Engineer: The target is a peptidoglycan-binding protein from Streptomyces.

Target sequence: MGSRMKQVRLGACTVGALAVATLVLSTTPAAASGTYSGRAYVYGASTYTDDWNDEGIVSTGSNTTSNATCLWQKILWADGKLASSGIDGIFGSGTAAATKNWQSDWGLTADGSAGQNTWTEAGNWLDDLDSDGVVDSYVGTSHVISVSRDSDGRYAFYDAGGSKRLAGYDYETCTS

Starting minibinder: MSLEERLLEKMLSLLKDFVENGSDFEKLKRKFWSLEDFAKPEEEEIFYKFYRAFKKQLRILERIREKLNQ

This is the structural model for those sequences.
């Protein structure tokens, strides 16, 4: 009577219920922890789990043509918001629209500018899938992308053309 | 049973293990991720969404456990 329904309903509903209840129970804001570090690259140090919480802005008005923009476009693609043809290292109106859609999914201000709060949320999906203690991936909703940190903490990724790039804010070398 | 039901049951089992047995965060993540080998190509998006949900729940539970141990 109740046991059959209780087990199935609890199990079947808990993805939604756990997510809703956890969001309700979680009082910790997803807000960025500080200000932009001032580094010239998308950066991380030590434990990767708090990486990307102090990054700069990529937008139509900031670091617009850059490898950091190219990495951000790879993230948008991995999360089903941008076609692979849009990964060109140039933050145009198409990237801004995709960024707004991405921000809306996470309850962020949907201003189309990937600033500190946006990078912080993206950083939650960095991962160490081979469990060697070193970050190796961004796990998107639609695709997994390979990322890594070099010995200076600079993030590297593969562009749409398959070349390994450092995610610098002030230059653009991505190929398609 | 659907892939979604199997992933949900695995998620709940591993979250219970974390809470009751203090199992290692990364070990449980790896256990969930190992199910990726069984997802068909058309099921990859569903799998990634469940994995991301699992990571989020584990992270919240880990934070709670740390606060209770202070």
């Amino acid at each position: 009577m109740g046991s059959r329904m209780k087990q199935v309903r609890l199990g079947a509903c808990t993805v939604g219920a756990l997510a809703v209840a956890t969001l309700v129970l979680s009082t910790t804001p997803a807000a960025a922890s500080g200000t932009y570090s001032g580094r010239a690259y998308v950066y991380g140090a030590s434990t990767y789990t708090d990486d990307w919480n102090d990054e700069g802005i990529v937008s139509t008005g900031s670091n617009t043509t850059s490898n950091a923009t190219c990495l951000w476009q790879k993230i948008l693609w991995a999360d089903g918001k941008l076609a692979s043809s849009g990964i060109d290292g140039i933050f145009g109106s198409g990237t801004a629209a995709a960024t707004k859609n991405w921000q809306s999914d996470w309850g962020l201000t949907a201003d189309g500018s990937a600033g500190q709060n946006t990078w912080t949320e993206a950083g939650n999906w960095l991962d160490d899938l081979d469990s060697d203690g070193v970050v190796d991936s961004y796990v998107g909703t639609s695709h997994v992308i390979s990322v890594s940190r070099d010995s200076d903490g600079r993030y590297a990724f593969y562009d749409a053309g398959g070349s390994k790039r450092l995610a610098g804010y002030d230059y653009e070398t991505c190929t398609s | 049973m659907s892939l979604e039901e199997r992933l949900l049951e695995k998620m709940l089992s591993l979250l219970k293990d974390f809470v009751e047995n203090g199992s290692d965060f990364e070990k449980l993540k790896r256990k969930f991720w190992s199910l990726e080998d069984f997802a068909k190509p058309e099921e990859e998006e569903i799998f990634y969404k469940f994995y991301r949900a699992f990571k989020k729940q584990l992270r919240i539970l880990e934070r709670i456990r740390e606060k209770l141990n202070q």

Analyst: Every structure and outcome here is a computed prediction, and none comes from measurement.

Engineer: What do E44→K and E45→S, in the binder's third helix, do?

Analyst: The modelled interface improves. E45 hydrogen-bonds to target S142, whereas the shorter serine bonds to the backbone of target T141. The binder shifts, and its Y48 gains packing against target V139. Position 44 has no lasting contact either way, so the serine is the likelier contributor, though the mutations are not separated. This candidate becomes the parent, the design on which further mutations are made.

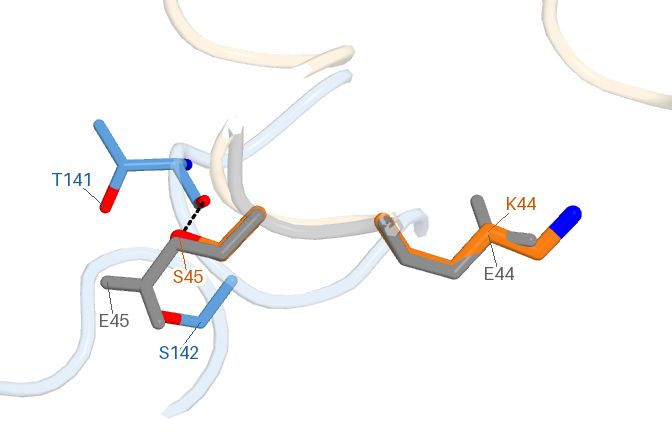
E45→S and E44→K near target T141 and S142, with old side chains gray, new ones orange and target residues blue. Only one of the repeated predictions is pictured each time, with dashes for its possible hydrogen bonds; a bond that most other predictions lack is treated as absent in the text.

Engineer: How about K29→E in helix 2, with S45→L, R52→M and K56→F in helix 3?

Analyst: Predicted affinity decreases sharply, and the binder has no reliable placement. In the parent, K29 forms a salt bridge with target D127, and R52 with target D79. Glutamate would put like charges together, methionine cannot pair with an acid, and leucine lacks the hydroxyl of S45. Any of these could contribute.

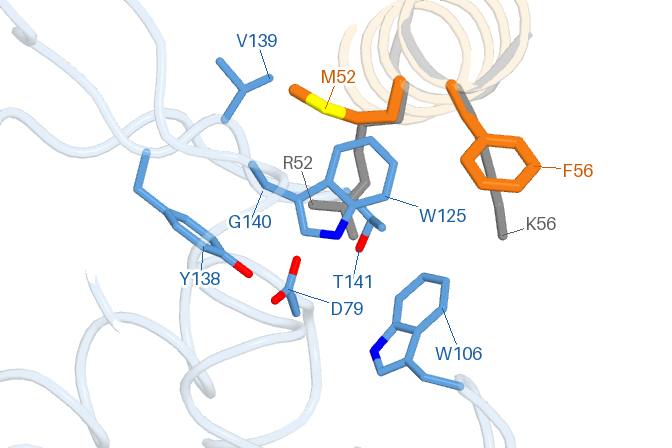
R52→M and K56→F, laid onto the parent's pose, near target D79, W106, W125 and V139.

Engineer: And R52→L with K55→Y?

Analyst: That candidate is predicted to bind far worse, with no dependable pose. The parent's K55 pairs with target D127 and hydrogen-bonds to the backbone of target L126. Replacing it along with R52 strips positive charge from a helix facing acidic residues, which plausibly explains the loss.

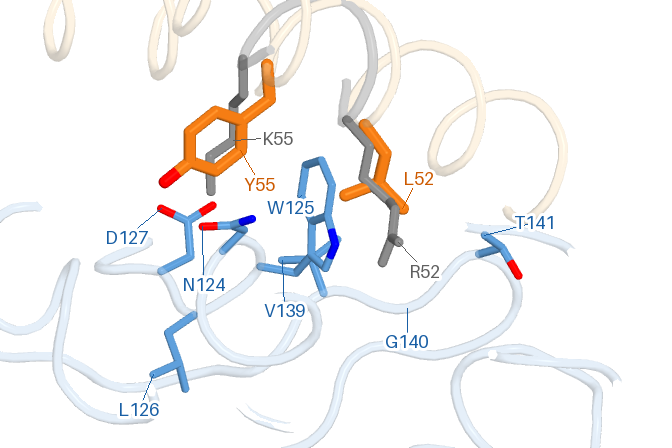
R52→L and K55→Y beside target W125, L126, D127 and V139.

Engineer: What happens with E26→F and W33→M in helix 2, plus Y48→K and K49→S in helix 3?

Analyst: The modelled interface deteriorates greatly, leaving no trustworthy arrangement. In the parent, binder Y48 lies against target V139 and the stretch from T141 to V144, binder K49 rests on target T141, and binder W33 covers target L129. Losing broad aromatic surfaces is a likely cost, but no single mutation can be blamed.

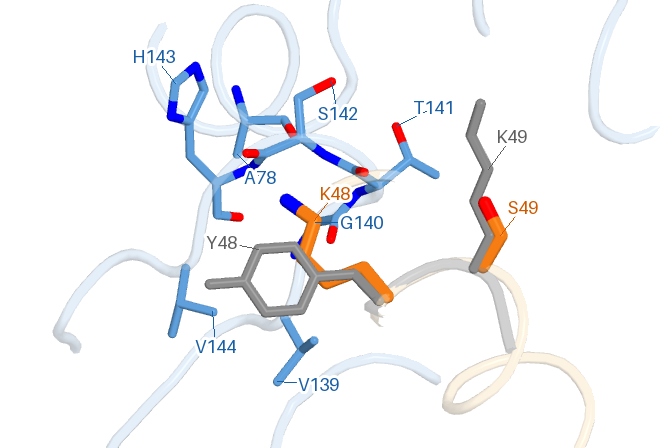
Y48→K and K49→S, laid onto the parent's pose, along target V139 to V144.

Engineer: What about M1→Q at the binder's tip, L12→I in helix 1, and K55→R and K56→A in helix 3?

Analyst: Predicted affinity increases. R55 keeps the lysine's links to target D127 and the L126 backbone, adds a hydrogen bond to the target N124 backbone, and lies against target W125 and D127. Arginine's flat, branched end donates hydrogen bonds in several directions, which probably suits this stretch of accessible backbone. As the pose adjusts, binder E26 bonds to target S131, binder K29 reaches the target D128 backbone, and target V139 gains packing from binder R52 while losing it from binder Y48.

Binder positions 1 and 12 make no stable contact, and 56 only grazes target W125. That points to R55 without isolating it. All four mutations carry forward in the new parent.

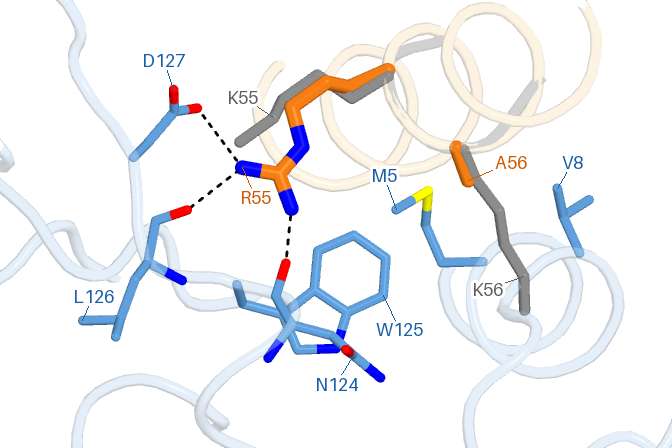
K55→R and K56→A near target N124 to D127, with the old binder laid onto the new pose.

Engineer: What comes of R30→A and E36→R, both in helix 2?

Analyst: Predicted affinity is essentially unchanged, so the parent stays. Alanine gives up R30's packing against target S131, and position 36 has no steady partner with either charge. The R30 contact appears to matter little.

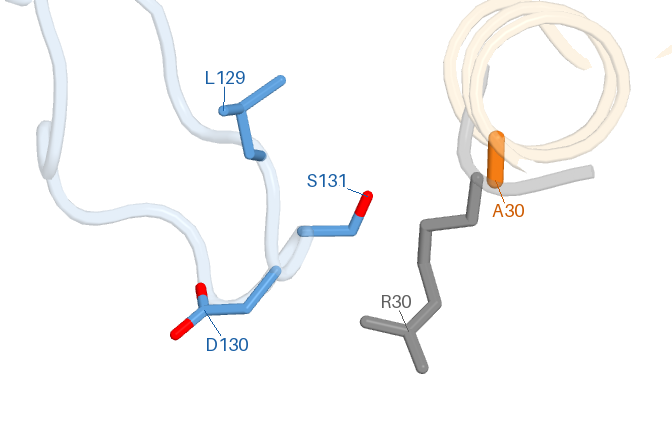
R30→A beside target L129, D130 and S131.

Engineer: Suppose helix 3 takes Y51→I, R52→L, I60→S and I64→F.

Analyst: The candidate is predicted to bind much worse and cannot be placed with confidence. The parent's Y51 hydrogen-bonds to target D127 while resting against target L129 and V139. Isoleucine offers neither hydroxyl nor ring, and leucine at 52 cannot pair with target D79. Binder positions 60 and 64 have no regular contacts to lose, so suspicion falls on 51 and 52.

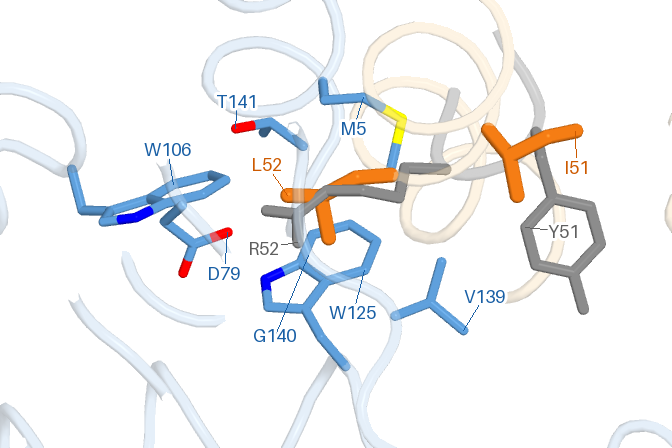
R52→L and Y51→I, laid onto the parent's pose, near target D79, W125, V139 and T141.

Engineer: And W33→L together with A56→S?

Analyst: Predicted affinity decreases steeply. Leucine still meets target L129, and serine brushes target W125 as alanine does. But the binder moves: its Y48 leaves target S142 and H143 while gaining V139, and its R52 loses target G140. Tryptophan's bulk may help set how the helices sit, although the serine could share responsibility.

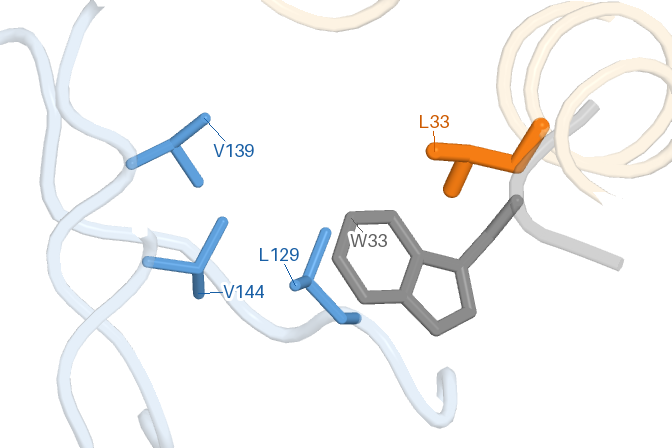
W33→L with target L129, V139 and V144.

Engineer: How does a candidate with K29→Q, R55→H, R59→Y and K67→Q fare?

Analyst: Its modelled interface deteriorates severely, and it adopts a different pose. Q29 loses the lysine's hold on target D127 and D128, while H55 retains only packing against target W125. Neither position now offers target D127 a salt bridge, which probably matters more than the changes at binder 59 and 67, where the parent has little or no contact.

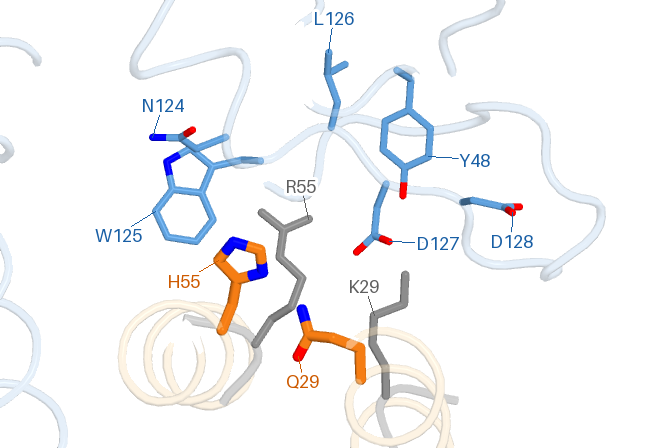
R55→H and K29→Q near the target's Y48 and N124 to D128.

Engineer: What about S45→Y, F50→L, R55→L and R63→W along helix 3?

Analyst: It is predicted to bind far worse. Y45 loses the serine's bond to the target T141 backbone, and L55 merely skims target D127, without the arginine's salt bridge or backbone bonds. Binder Y51 and R52 also lose some packing. Binder R59 picks up the target N124 backbone, apparently too little compensation. These target loops seem to favor polar partners at binder 45 and 55.

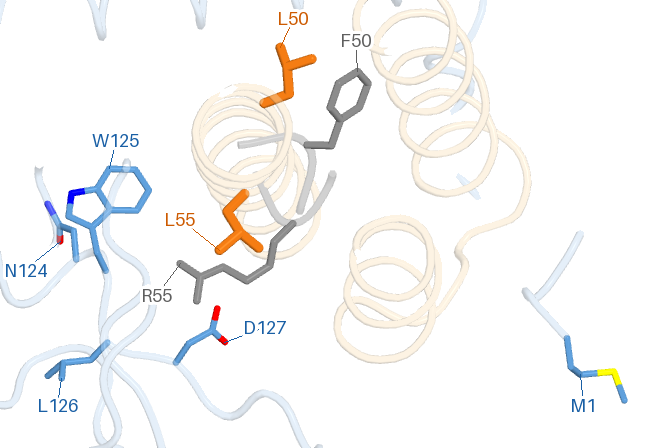
R55→L and F50→L with target M1 and N124 to D127.

Engineer: And E26→D, S45→D, F50→W and Q57→M?

Analyst: Predicted affinity decreases. The shorter D26 no longer hydrogen-bonds to target S131, and D45 loses the bond to the target T141 backbone, perhaps because a charged aspartate cannot donate a hydrogen bond as serine can. Little is gained in return: W50 finds no stable partner, and M57 only brushes target L18.

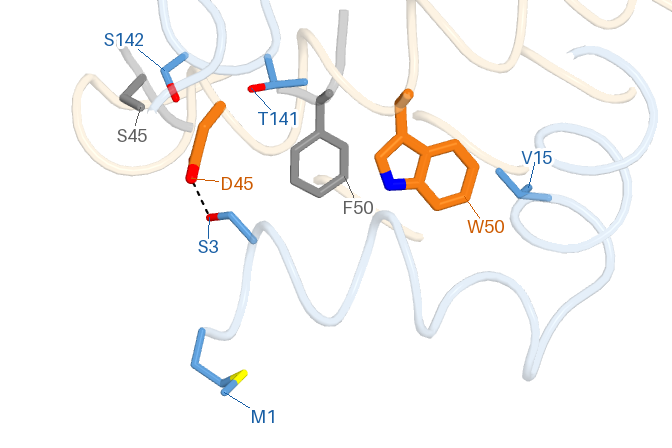
S45→D and F50→W with target V15, T141 and S142.

Engineer: What follows from I46→A, F50→L, R52→N and Q57→E, all in helix 3?

Analyst: The modelled interface deteriorates. N52 still touches target W125 and bonds to the target V139 backbone, but it is short and neutral, and the salt bridge to target D79 disappears. Other contacts rearrange: binder L50 meets target L10, binder K29 trades the target D128 backbone for the target's Y48, and binder R55 trades the target N124 backbone for that of W125. The missing charge pair is a plausible cause among several.

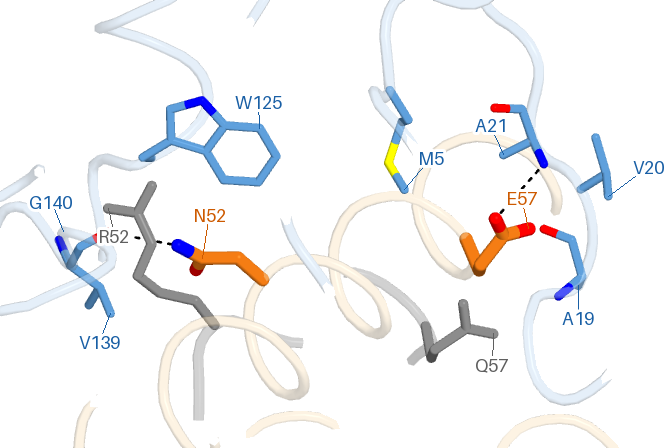
R52→N and Q57→E with target W125, V139 and G140.

Engineer: How about E26→D in helix 2 with E42→D in helix 3?

Analyst: Predicted affinity decreases greatly, and no reliable pose emerges. Both mutations keep the charge and shorten the side chain. The parent's E26 bonds to target S131, close to the like-charged target D128, while its E42 has no lasting contact. These contacts do not explain so large a drop.

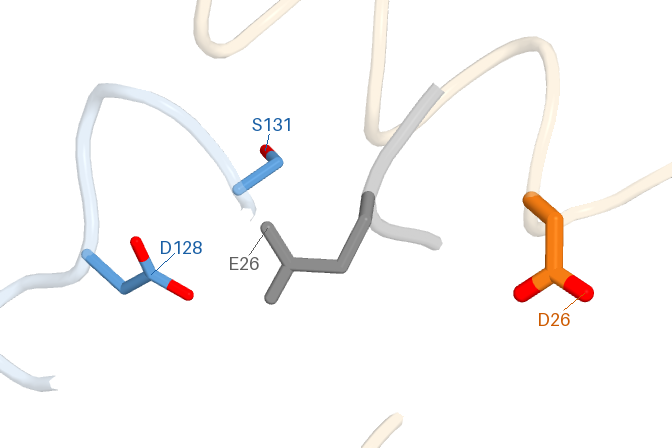
E26→D, laid onto the parent's pose, beside target D128 and S131.

Engineer: What do R30→W, Y48→V, F50→V and A56→W give?

Analyst: A candidate predicted to bind far worse, with its placement uncertain. Valine is probably too small to span target T141 to V144 as binder Y48 does, and its branching is less favorable in a helix. The new tryptophans might also crowd target S131 and W125.

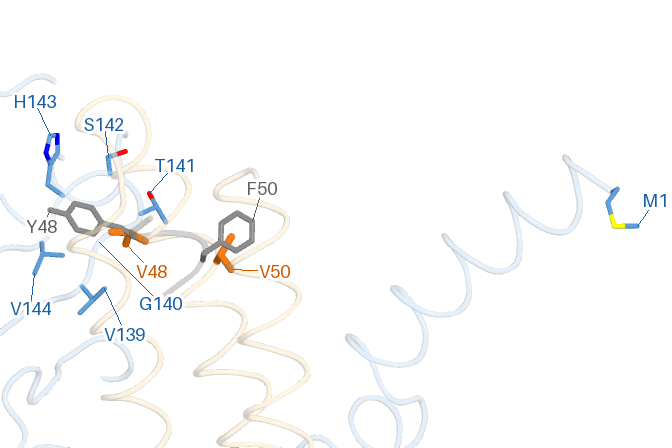
Y48→V and F50→V with target V139 to V144.

Engineer: And E26→D paired with R55→L?

Analyst: This is predicted to bind worse. D26 loses target S131, and L55 barely reaches target W125 and D127, with no polar group to offer them. Binder R59 again takes up the target N124 backbone. The decline is smaller than with E26→D and E42→D, a warning against assigning each mutation a fixed cost from its contacts.

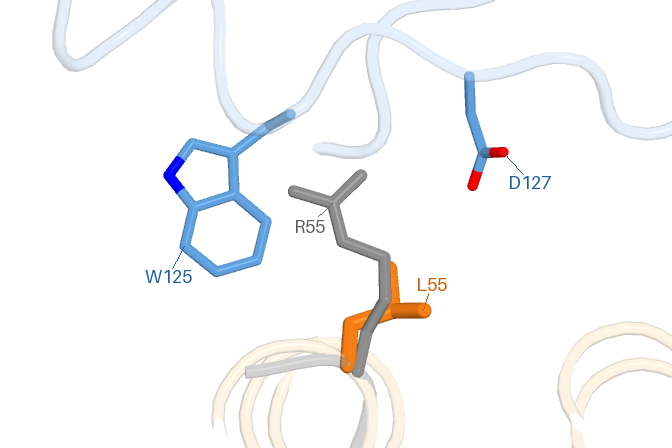
R55→L near target W125 and D127, with the old binder laid onto the new pose.

Engineer: What about S2→T in the binder's opening loop and P41→E early in helix 3?

Analyst: The modelled interface deteriorates sharply. Neither position holds the target before or after, though the pose shifts and binder R52 loses target G140. Proline may help define the start of the helix, but the contacts leave the size of this effect unexplained.

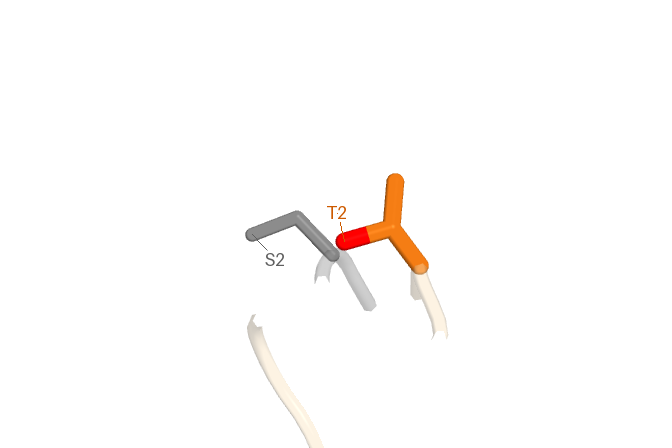
S2→T, with the old binder laid onto the new pose and no target residue near enough to draw.

Engineer: How do F50→V and R52→Q turn out?

Analyst: Predicted affinity decreases by a large margin. Q52 keeps contact with target W125, T141 and the V139 backbone, but forms no salt bridge with target D79. Binder E26 and K29 also lose their hydrogen bonds. Position 50 stays without a steady partner, suggesting that arginine's charge and reach matter at 52. Every candidate replacing R52 fares worse, though each carries other mutations too.

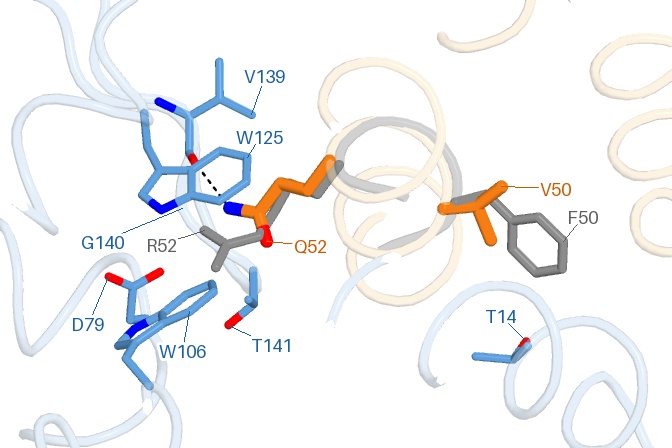
R52→Q and F50→V near target D79, W125, V139 and T141, with the old binder laid onto the new pose.

Engineer: And R6→I in helix 1 with R30→A?

Analyst: The candidate is predicted to bind about as well as the parent, which is kept. Position 6 has no stable contact, A30 only grazes target S131, and binder E26 loses its bond to that serine. Contacts with target S131 again look dispensable.

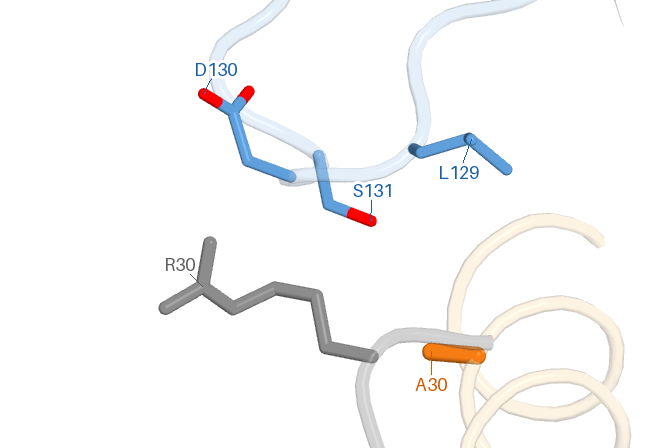
R30→A near target L129, D130 and S131.

Engineer: Which design is best overall?

Analyst: The parent carrying M1→Q, L12→I, E44→K, E45→S, K55→R and K56→A. It is predicted to bind far better than the starting design, and its interface is modelled with confidence.

Final sequence: QSLEERLLEKMISLLKDFVENGSDFEKLKRKFWSLEDFAKPEEKSIFYKFYRAFRAQLRILERIREKLNQ

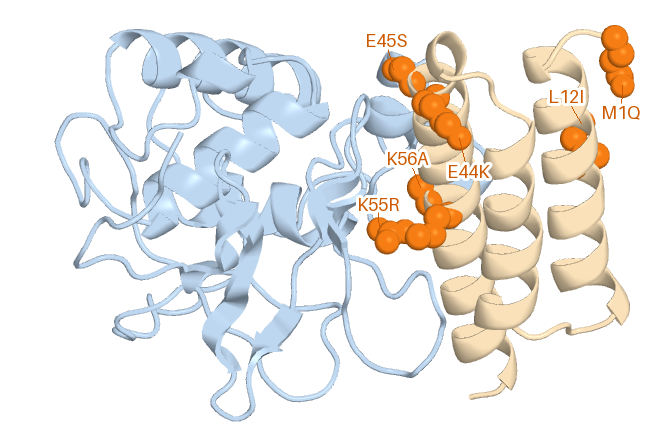
The whole final complex, with the target pale blue, the binder pale orange and side chains that differ from the start as orange spheres.

Engineer: So what does this target want from a binder?

Analyst: The predictions favor long, positive side chains that reach its acids and its backbone: R52 for target D79 and V139, R55 for target N124, L126 and D127, and K29 for target D127 and D128. Around these they favor aromatics, with binder Y48 along target T141 to V144, Y51 against target D127, L129 and V139, and W33 over target L129. A small hydrogen-bonding residue, serine, suits binder position 45 beside the target T141 backbone. Binder position 30 tolerates alanine.

They disfavor removing the positive charges at 29, 52 and 55, shrinking those aromatics, placing bulk or an acid at 45, and shortening E26. Because the mutations come in groups, these preferences are inferences, and even changes away from the interface can lower predicted affinity.